# Minibinder mutations against a lipoyl-binding domain-containing protein

The target is a lipoyl-binding domain-containing protein from Actinomycetota, possibly a single domain of it.

Target sequence: MNEPMHASGEALLVPERVIVAPTVGVFRPLESSDNDAGDQLAEGQPIGVVEGPGTATPVRSPFAGELVGMLAHPGERLREGQPVAWLRVA

Starting binder sequence: HLEDFAALLKKFPPPKRSSDLVGMKAALIAMWDQVSHNETSGGKISAADYERYYLFFEFVRKFKKYANEGLALDEAEARRTGRPPSQ

Co-folded model of the target and the binder:
Amino acid sequence: MNEPMHASGEALLVPERVIVAPTVGVFRPLESSDNDAGDQLAEGQPIGVVEGPGTATPVRSPFAGELVGMLAHPGERLREGQPVAWLRVA
Amino acid sequence: HLEDFAALLKKFPPPKRSSDLVGMKAALIAMWDQVSHNETSGGKISAADYERYYLFFEFVRKFKKYANEGLALDEAEARRTGRPPSQ
Repeated sequence: MNEPMHASGEALLVPERVIVAPTVGVFRPLESSDNDAGDQLAEGQPIGVVEGPGTATPVRSPFAGELVGMLAHPGERLREGQPVAWLRVA
Repeated sequence: HLEDFAALLKKFPPPKRSSDLVGMKAALIAMWDQVSHNETSGGKISAADYERYYLFFEFVRKFKKYANEGLALDEAEARRTGRPPSQ
């Protein structure tokens, strides 16, 4: 019995990914992005910040892919790990 | 847990206004809490977890569709009553 989990080589099971809040705080999307569906994101690309007391922690996409949509609104208070955006990897 | 996700796909009717979707967004966040151990930031998903993940993203698609519908209905209601949409 041999079942390689990575035999296909691209998105292994599901092409969709979720970018989550790195910490608790208020979400501020980047002013340079309108965060529209179809935007291409590079690996590590920030899509906004989460603001806390004296802090601003970037929300970065760990994946290169196509932004499908935002799941958090500007000014929304987020929990750590809460969905912010979703994207499709190729 | 899989049956719970399938039930959630059927639980929410189309909105009559955008504020009807608060509960559906809360459900989306709760569903994510249940599948986030699949390390979506790392990209690999076991075959056992695939169906739950698939159903989660079907729910996200339905939520986005309903959010667009709710906004359109808000605008239509504003036109019918003579009140402009919020700026």

All structures and binding outcomes described here come from computation, and none has been measured.

## Step 1: Lysine 44 to glutamate

Changing binder lysine 44 to glutamate is predicted to be neutral. This loop lysine only grazes target Leu12, and the glutamate makes no lasting contact, which probably explains why reversing the charge matters so little. The starting sequence remains the working design.

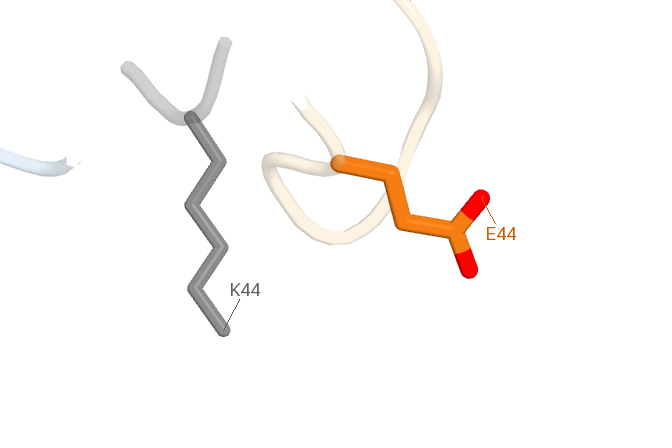
Lysine 44 to glutamate, with the old side chain in gray overlaid on the new pose and the new one in orange; target residues, blue in close-ups, are too distant to appear. Here and below, any dashes link polar atoms that lie close in one sampled model; the text follows the consensus of the predictions, so the two can differ.

## Step 2: Glutamate 39 to glutamine

Mutating glutamate 39 to glutamine is predicted to strengthen binding greatly. In binder helix 2, Glu39 has no stable partner. Gln39 lies against target Arg17, Val18 and Phe63 and hydrogen bonds to the Val18 backbone, and the binder shifts its pose.

The two side chains are nearly the same size, but an amide can donate hydrogen bonds and is easier to bury than a carboxylate, which likely suits this partly nonpolar site. Gln39 joins the working design.

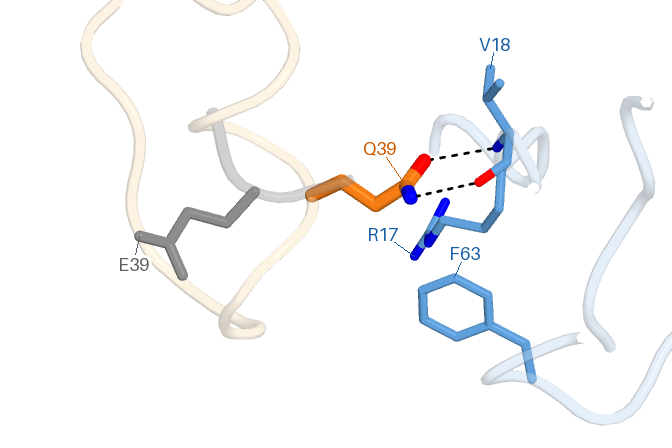
Glutamate 39 to glutamine, with target Arg17, Val18 and Phe63.

## Step 3: Lysine 64 to phenylalanine

With lysine 64 changed to phenylalanine, the modelled interface deteriorates. From helix 3, Lys64 hydrogen bonds to the backbone of target Met70 and rests against Leu71. The new ring meets target Gly69 instead, while binder Phe63 picks up Leu71. This packing apparently fails to repay the lost hydrogen bond, and Lys64 stays.

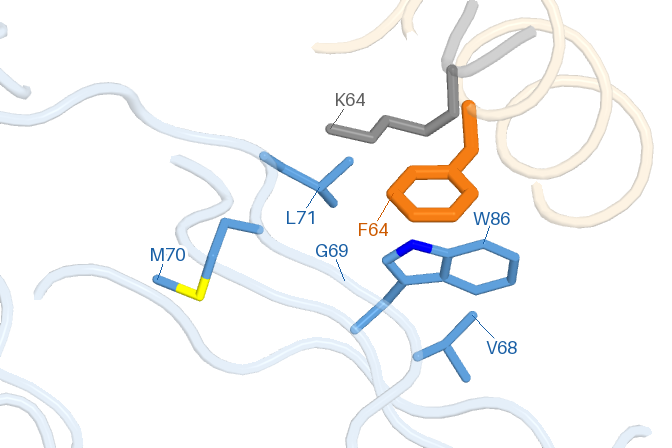
Lysine 64 to phenylalanine, with target Val68, Gly69, Met70, Leu71 and Trp86.

## Step 4: Leucine 28 to glycine

The mutation of leucine 28 to glycine is predicted to be strongly deleterious. Leu28, in helix 2, sits against target Pro83, and glycine has no side chain to maintain that contact. Its flexibility may also destabilize the helix, so the cost could involve both packing and folding. Leu28 is retained.

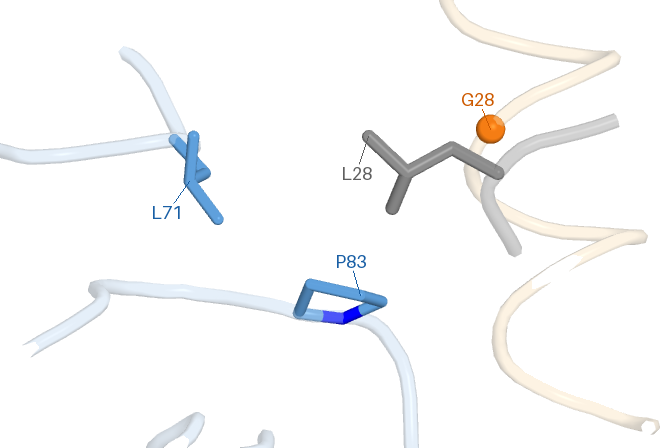
Leucine 28 to glycine, with target Leu71 and Pro83.

## Step 5: Phenylalanine 57 to tyrosine

Changing phenylalanine 57 to tyrosine is predicted to weaken binding sharply. Phe57, in helix 3, contacts target Val14, Glu16, Arg17, Val18 and Trp86. Tyrosine keeps Glu16 and Trp86 and hydrogen bonds to target Arg88, but loses the rest. The pose shifts, and binder Ile45 meets target Val14.

The added hydroxyl seems to draw the ring out of a close fit, suggesting that a new hydrogen bond can cost more in packing than it returns. Phe57 stays.

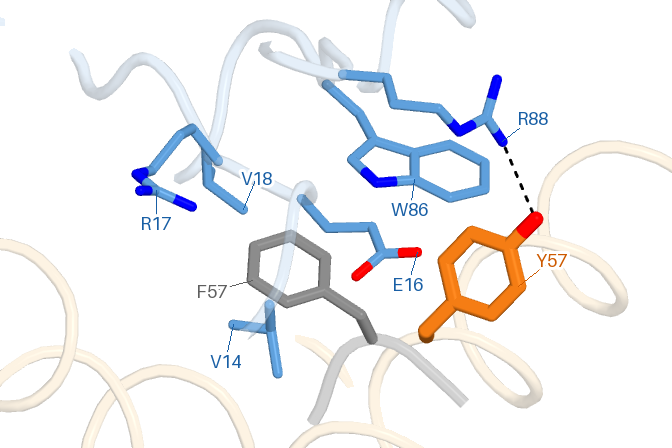
Phenylalanine 57 to tyrosine, with target Val14, Glu16, Arg17, Val18, Trp86 and Arg88.

## Step 6: Asparagine 38 to leucine

The modelled interface improves when asparagine 38 is mutated to leucine. Asn38, in helix 2, has no persistent target contact, and leucine only brushes target Leu12, while binder Phe57 loses target Val14. These contacts do not explain the gain, though leucine's greater preference for helices may contribute. Leu38 is carried forward.

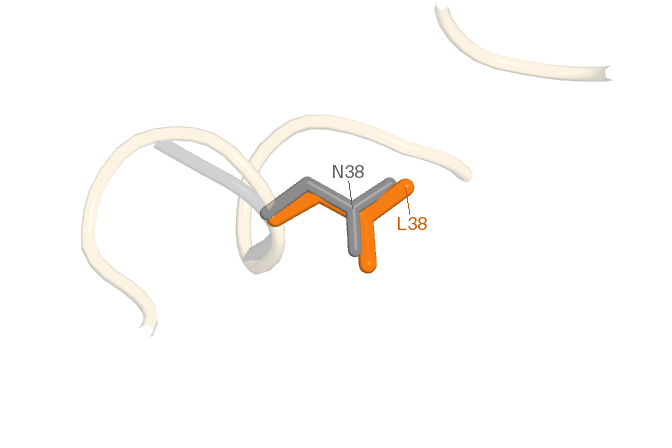
Asparagine 38 to leucine, with no target residue near enough to draw.

## Step 7: Phenylalanine 56 to tryptophan and valine 60 to glutamate

Together, phenylalanine 56 to tryptophan and valine 60 to glutamate are predicted to be highly deleterious. In helix 3, Phe56 scarcely reaches target Val18, whereas tryptophan presses against Val18 and Pro83. Position 60 exchanges target Trp86 for Leu71. Binder Ile29 replaces Leu28 at target Pro83, and binder Tyr50 and Phe57 lose target Val14 and Arg17, respectively.

Crowding by the larger ring or a charge beside nonpolar groups could be responsible, but the pair cannot separate these causes. Neither mutation is kept.

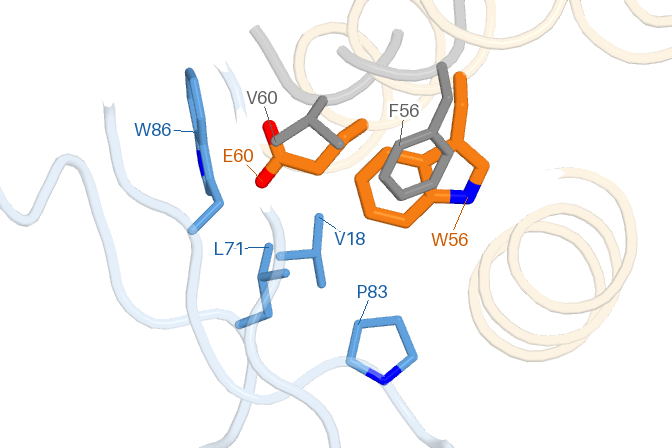
Phenylalanine 56 to tryptophan and valine 60 to glutamate, with target Val18, Leu71, Pro83 and Trp86.

## Step 8: Isoleucine 45 to arginine

Mutating isoleucine 45 to arginine leaves predicted binding about the same. The loop isoleucine lies against target Ala11 and Leu12, while arginine merely skims target Glu10, and binder Tyr50 loses target Val14. These packing contacts appear dispensable in this setting. With nothing gained, the working design keeps Ile45.

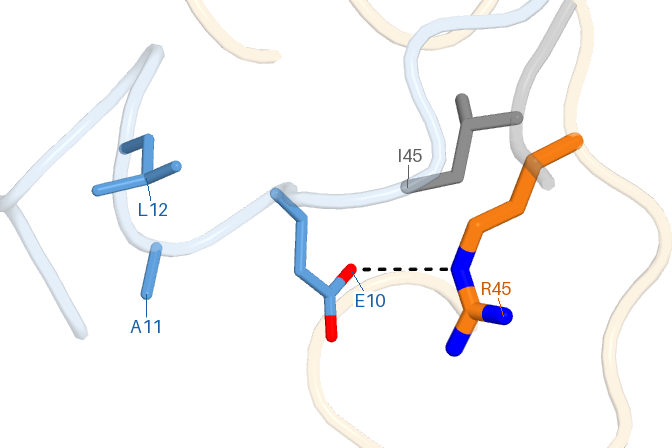
Isoleucine 45 to arginine, with target Glu10, Ala11 and Leu12.

## Step 9: Lysine 25 to leucine

The modelled interface deteriorates severely on changing lysine 25 to leucine. Lys25, in helix 2, forms a salt bridge with target Glu76 and a hydrogen bond to the backbone of target Leu71. A leucine side chain can make neither and only grazes Glu76. The site seems to need a positively charged donor, and Lys25 remains.

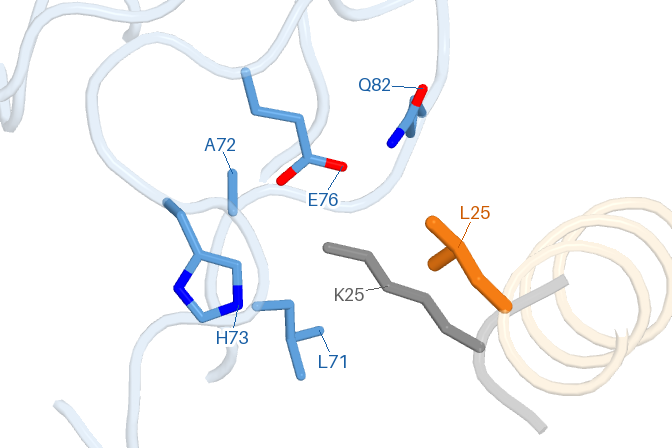
Lysine 25 to leucine, with target Leu71, Ala72, His73, Glu76 and Gln82.

## Step 10: Tryptophan 32 to tyrosine and glutamine 39 to phenylalanine

Combining tryptophan 32 to tyrosine with glutamine 39 to phenylalanine is predicted to weaken binding greatly. In the working design, Trp32 of helix 2 covers target Val18, Val20 and Pro83, and Gln39 hydrogen bonds to the Val18 backbone. The variant cannot be placed reliably, so its contacts are unknown.

Tyrosine offers less nonpolar surface, and phenylalanine has no side-chain donor. Either loss could matter, and both mutations are dropped.

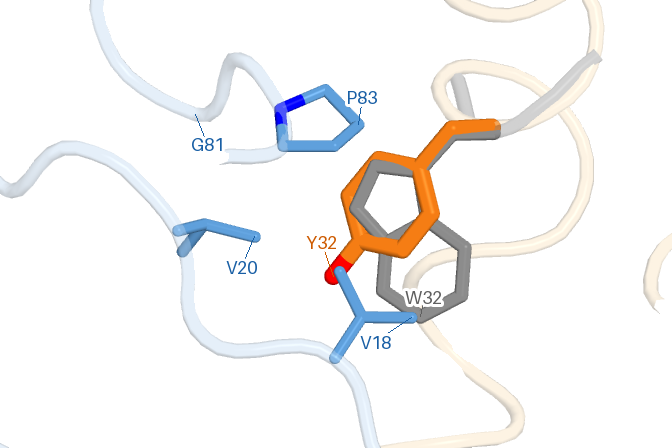
Tryptophan 32 to tyrosine, with target Val18, Val20, Gly81 and Pro83.

## Step 11: Phenylalanine 56 to valine

Changing phenylalanine 56 to valine is predicted to be deleterious. The ring's faint contact with target Val18 disappears, which hardly accounts for the result. Valine is smaller and less favorable in helices, so it may give helix 3 poorer support. Phe56 stays.

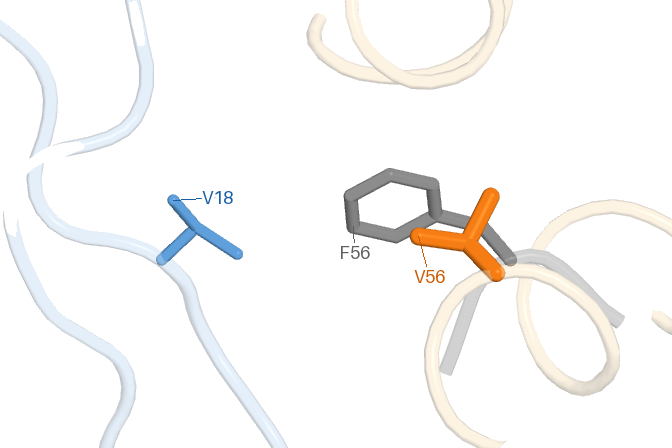
Phenylalanine 56 to valine, with target Val18.

## Step 12: Tryptophan 32 to glutamine and glutamine 39 to tryptophan

Pairing tryptophan 32 to glutamine with glutamine 39 to tryptophan is predicted to be strongly deleterious. No trustworthy pose emerges to show new contacts. The swap preserves composition, but plausibly mismatches both sites, offering an amide to target Val18, Val20 and Pro83 and a bulky ring where Gln39 bonded to the target backbone. The blame cannot be divided, and the working design is unchanged.

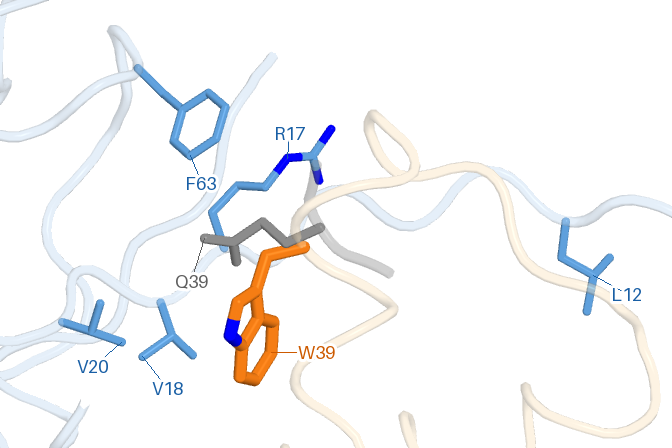
Glutamine 39 to tryptophan, with target Leu12, Arg17, Val18, Val20 and Phe63.

## Step 13: Phenylalanine 57 to lysine

Mutating phenylalanine 57 to lysine is predicted to weaken binding by a wide margin. Lysine still touches target Glu16 and Trp86 and adds a salt bridge to Glu16, but gives up Arg17 and Val18. Binder Trp32 also gains a hydrogen bond to the backbone of target Gly81. These polar gains apparently cannot replace the ring's packing, so Phe57 is retained.

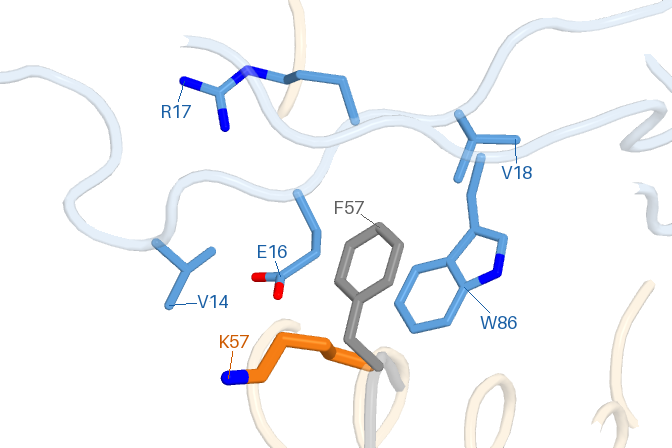
Phenylalanine 57 to lysine, with target Val14, Glu16, Arg17, Val18 and Trp86.

## Step 14: Phenylalanine 57 to aspartate

With phenylalanine 57 changed to aspartate, the modelled interface deteriorates greatly. Aspartate hydrogen bonds to target Trp86 but brings its negative charge against target Glu16.

Repulsion is probably only part of the problem, since the oppositely charged lysine also fares badly. Tyrosine, lysine and aspartate all lose target Arg17 and Val18, which points to lost packing as the shared cause. The working design keeps Phe57.

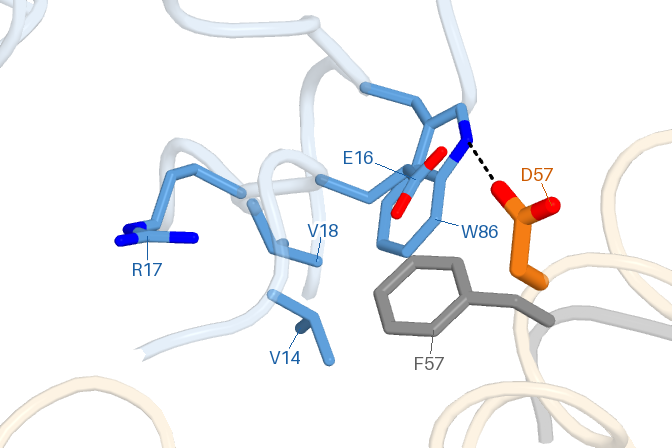
Phenylalanine 57 to aspartate, with target Val14, Glu16, Arg17, Val18 and Trp86.

## Step 15: Phenylalanine 57 to aspartate and valine 60 to leucine

Phenylalanine 57 to aspartate, combined with valine 60 to leucine, is predicted to be highly deleterious. Asp57 again sits beside the like charge of target Glu16, while Leu60 keeps target Trp86 and adds Leu71. Binder Phe56 settles against target Val18, but binder Leu28 and Lys64 lose their packing with target Pro83 and Leu71, respectively.

Aspartate alone already carries a large penalty, so leucine fails to rescue it but cannot be judged on its own. Neither is adopted.

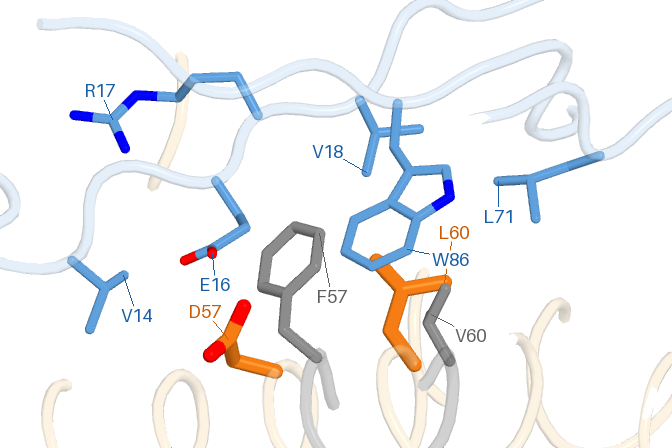
Phenylalanine 57 to aspartate and valine 60 to leucine, with target Val14, Glu16, Arg17, Val18, Leu71 and Trp86.

## Step 16: Glutamate 3 to leucine and tyrosine 50 to glutamine

Changing glutamate 3 to leucine along with tyrosine 50 to glutamine is predicted to be beneficial. Position 3, in a loop, has no stable target contact in either form. In helix 3, Tyr50 rests on target Leu13 and Val14, whereas Gln50 lies along Leu12 and Leu13 and hydrogen bonds to the backbone of Ala11 and Leu13.

An amide is well suited to the backbone groups of a target loop, which may explain the gain, although neither mutation is tested alone. Both enter the working design.

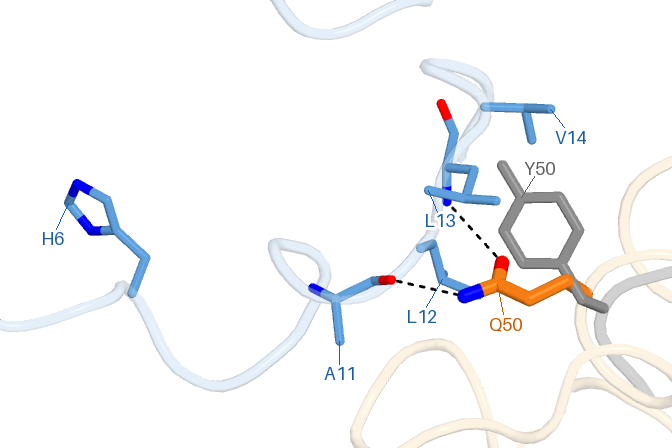
Tyrosine 50 to glutamine, with target His6, Ala11, Leu12, Leu13 and Val14.

## Step 17: Lysine 25 to arginine

The mutation of lysine 25 to arginine is predicted to be neutral. Arginine preserves the salt bridge to target Glu76 and the hydrogen bond to the Leu71 backbone, though binder Leu28 and Lys64 no longer pack against target Pro83 and Leu71. Set beside the leucine result, this suggests that charge and hydrogen bonding matter more here than exact shape. Lys25 stays.

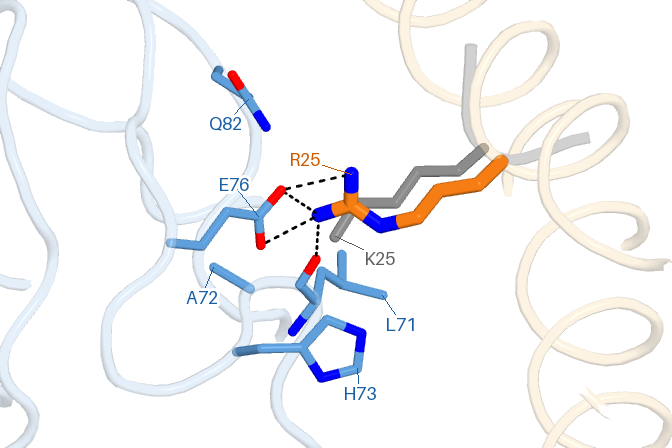
Lysine 25 to arginine, with target Leu71, Ala72, His73, Glu76 and Gln82.

## The final design

The best design overall carries glutamate 3 to leucine, asparagine 38 to leucine, glutamate 39 to glutamine and tyrosine 50 to glutamine. It is predicted to bind far better than the starting sequence, and its interface is modelled with confidence.

Final binder sequence: HLLDFAALLKKFPPPKRSSDLVGMKAALIAMWDQVSHLQTSGGKISAADQERYYLFFEFVRKFKKYANEGLALDEAEARRTGRPPSQ

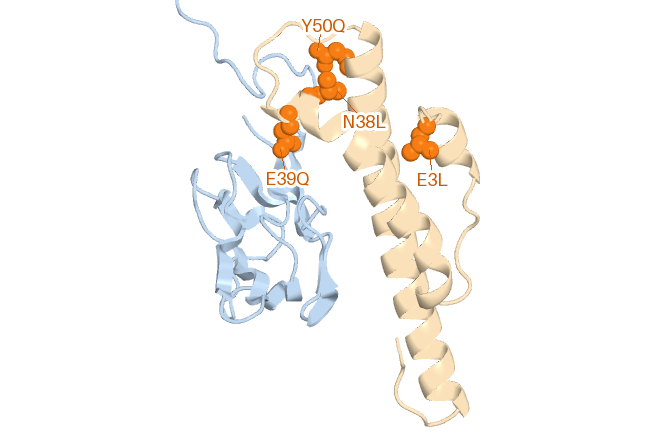
The final complex, with the target in pale blue, the binder in pale orange and side chains that differ from the start as orange spheres.

## What this target wants from a binder

The predictions favor a nonpolar center. Binder Phe57 covers target Glu16, Arg17, Val18 and Trp86, Trp32 covers Val18, Val20 and Pro83, and Leu28 and Val60 add packing on Pro83 and Trp86. The evidence for Trp32 and Val60 is less direct, as they change only in pairs. Phenylalanine at binder position 56 and leucine at 38 are also preferred, despite little contact.

Around that center, the predictions favor side chains that hydrogen bond to the target backbone: glutamine at 39 for Val18, lysine at 64 for Met70, and lysine or arginine at 25 for Leu71, with a salt bridge to target Glu76. Glutamine at 50 fits this pattern, though it is seen only together with Leu3.

Binder loop positions 44 and 45 tolerate the charged residues tried. The predictions argue against polar or charged groups at 57, even a single hydroxyl, against replacing the backbone-binding lysines with nonpolar residues, and against cutting back the side chains at 28 and 56.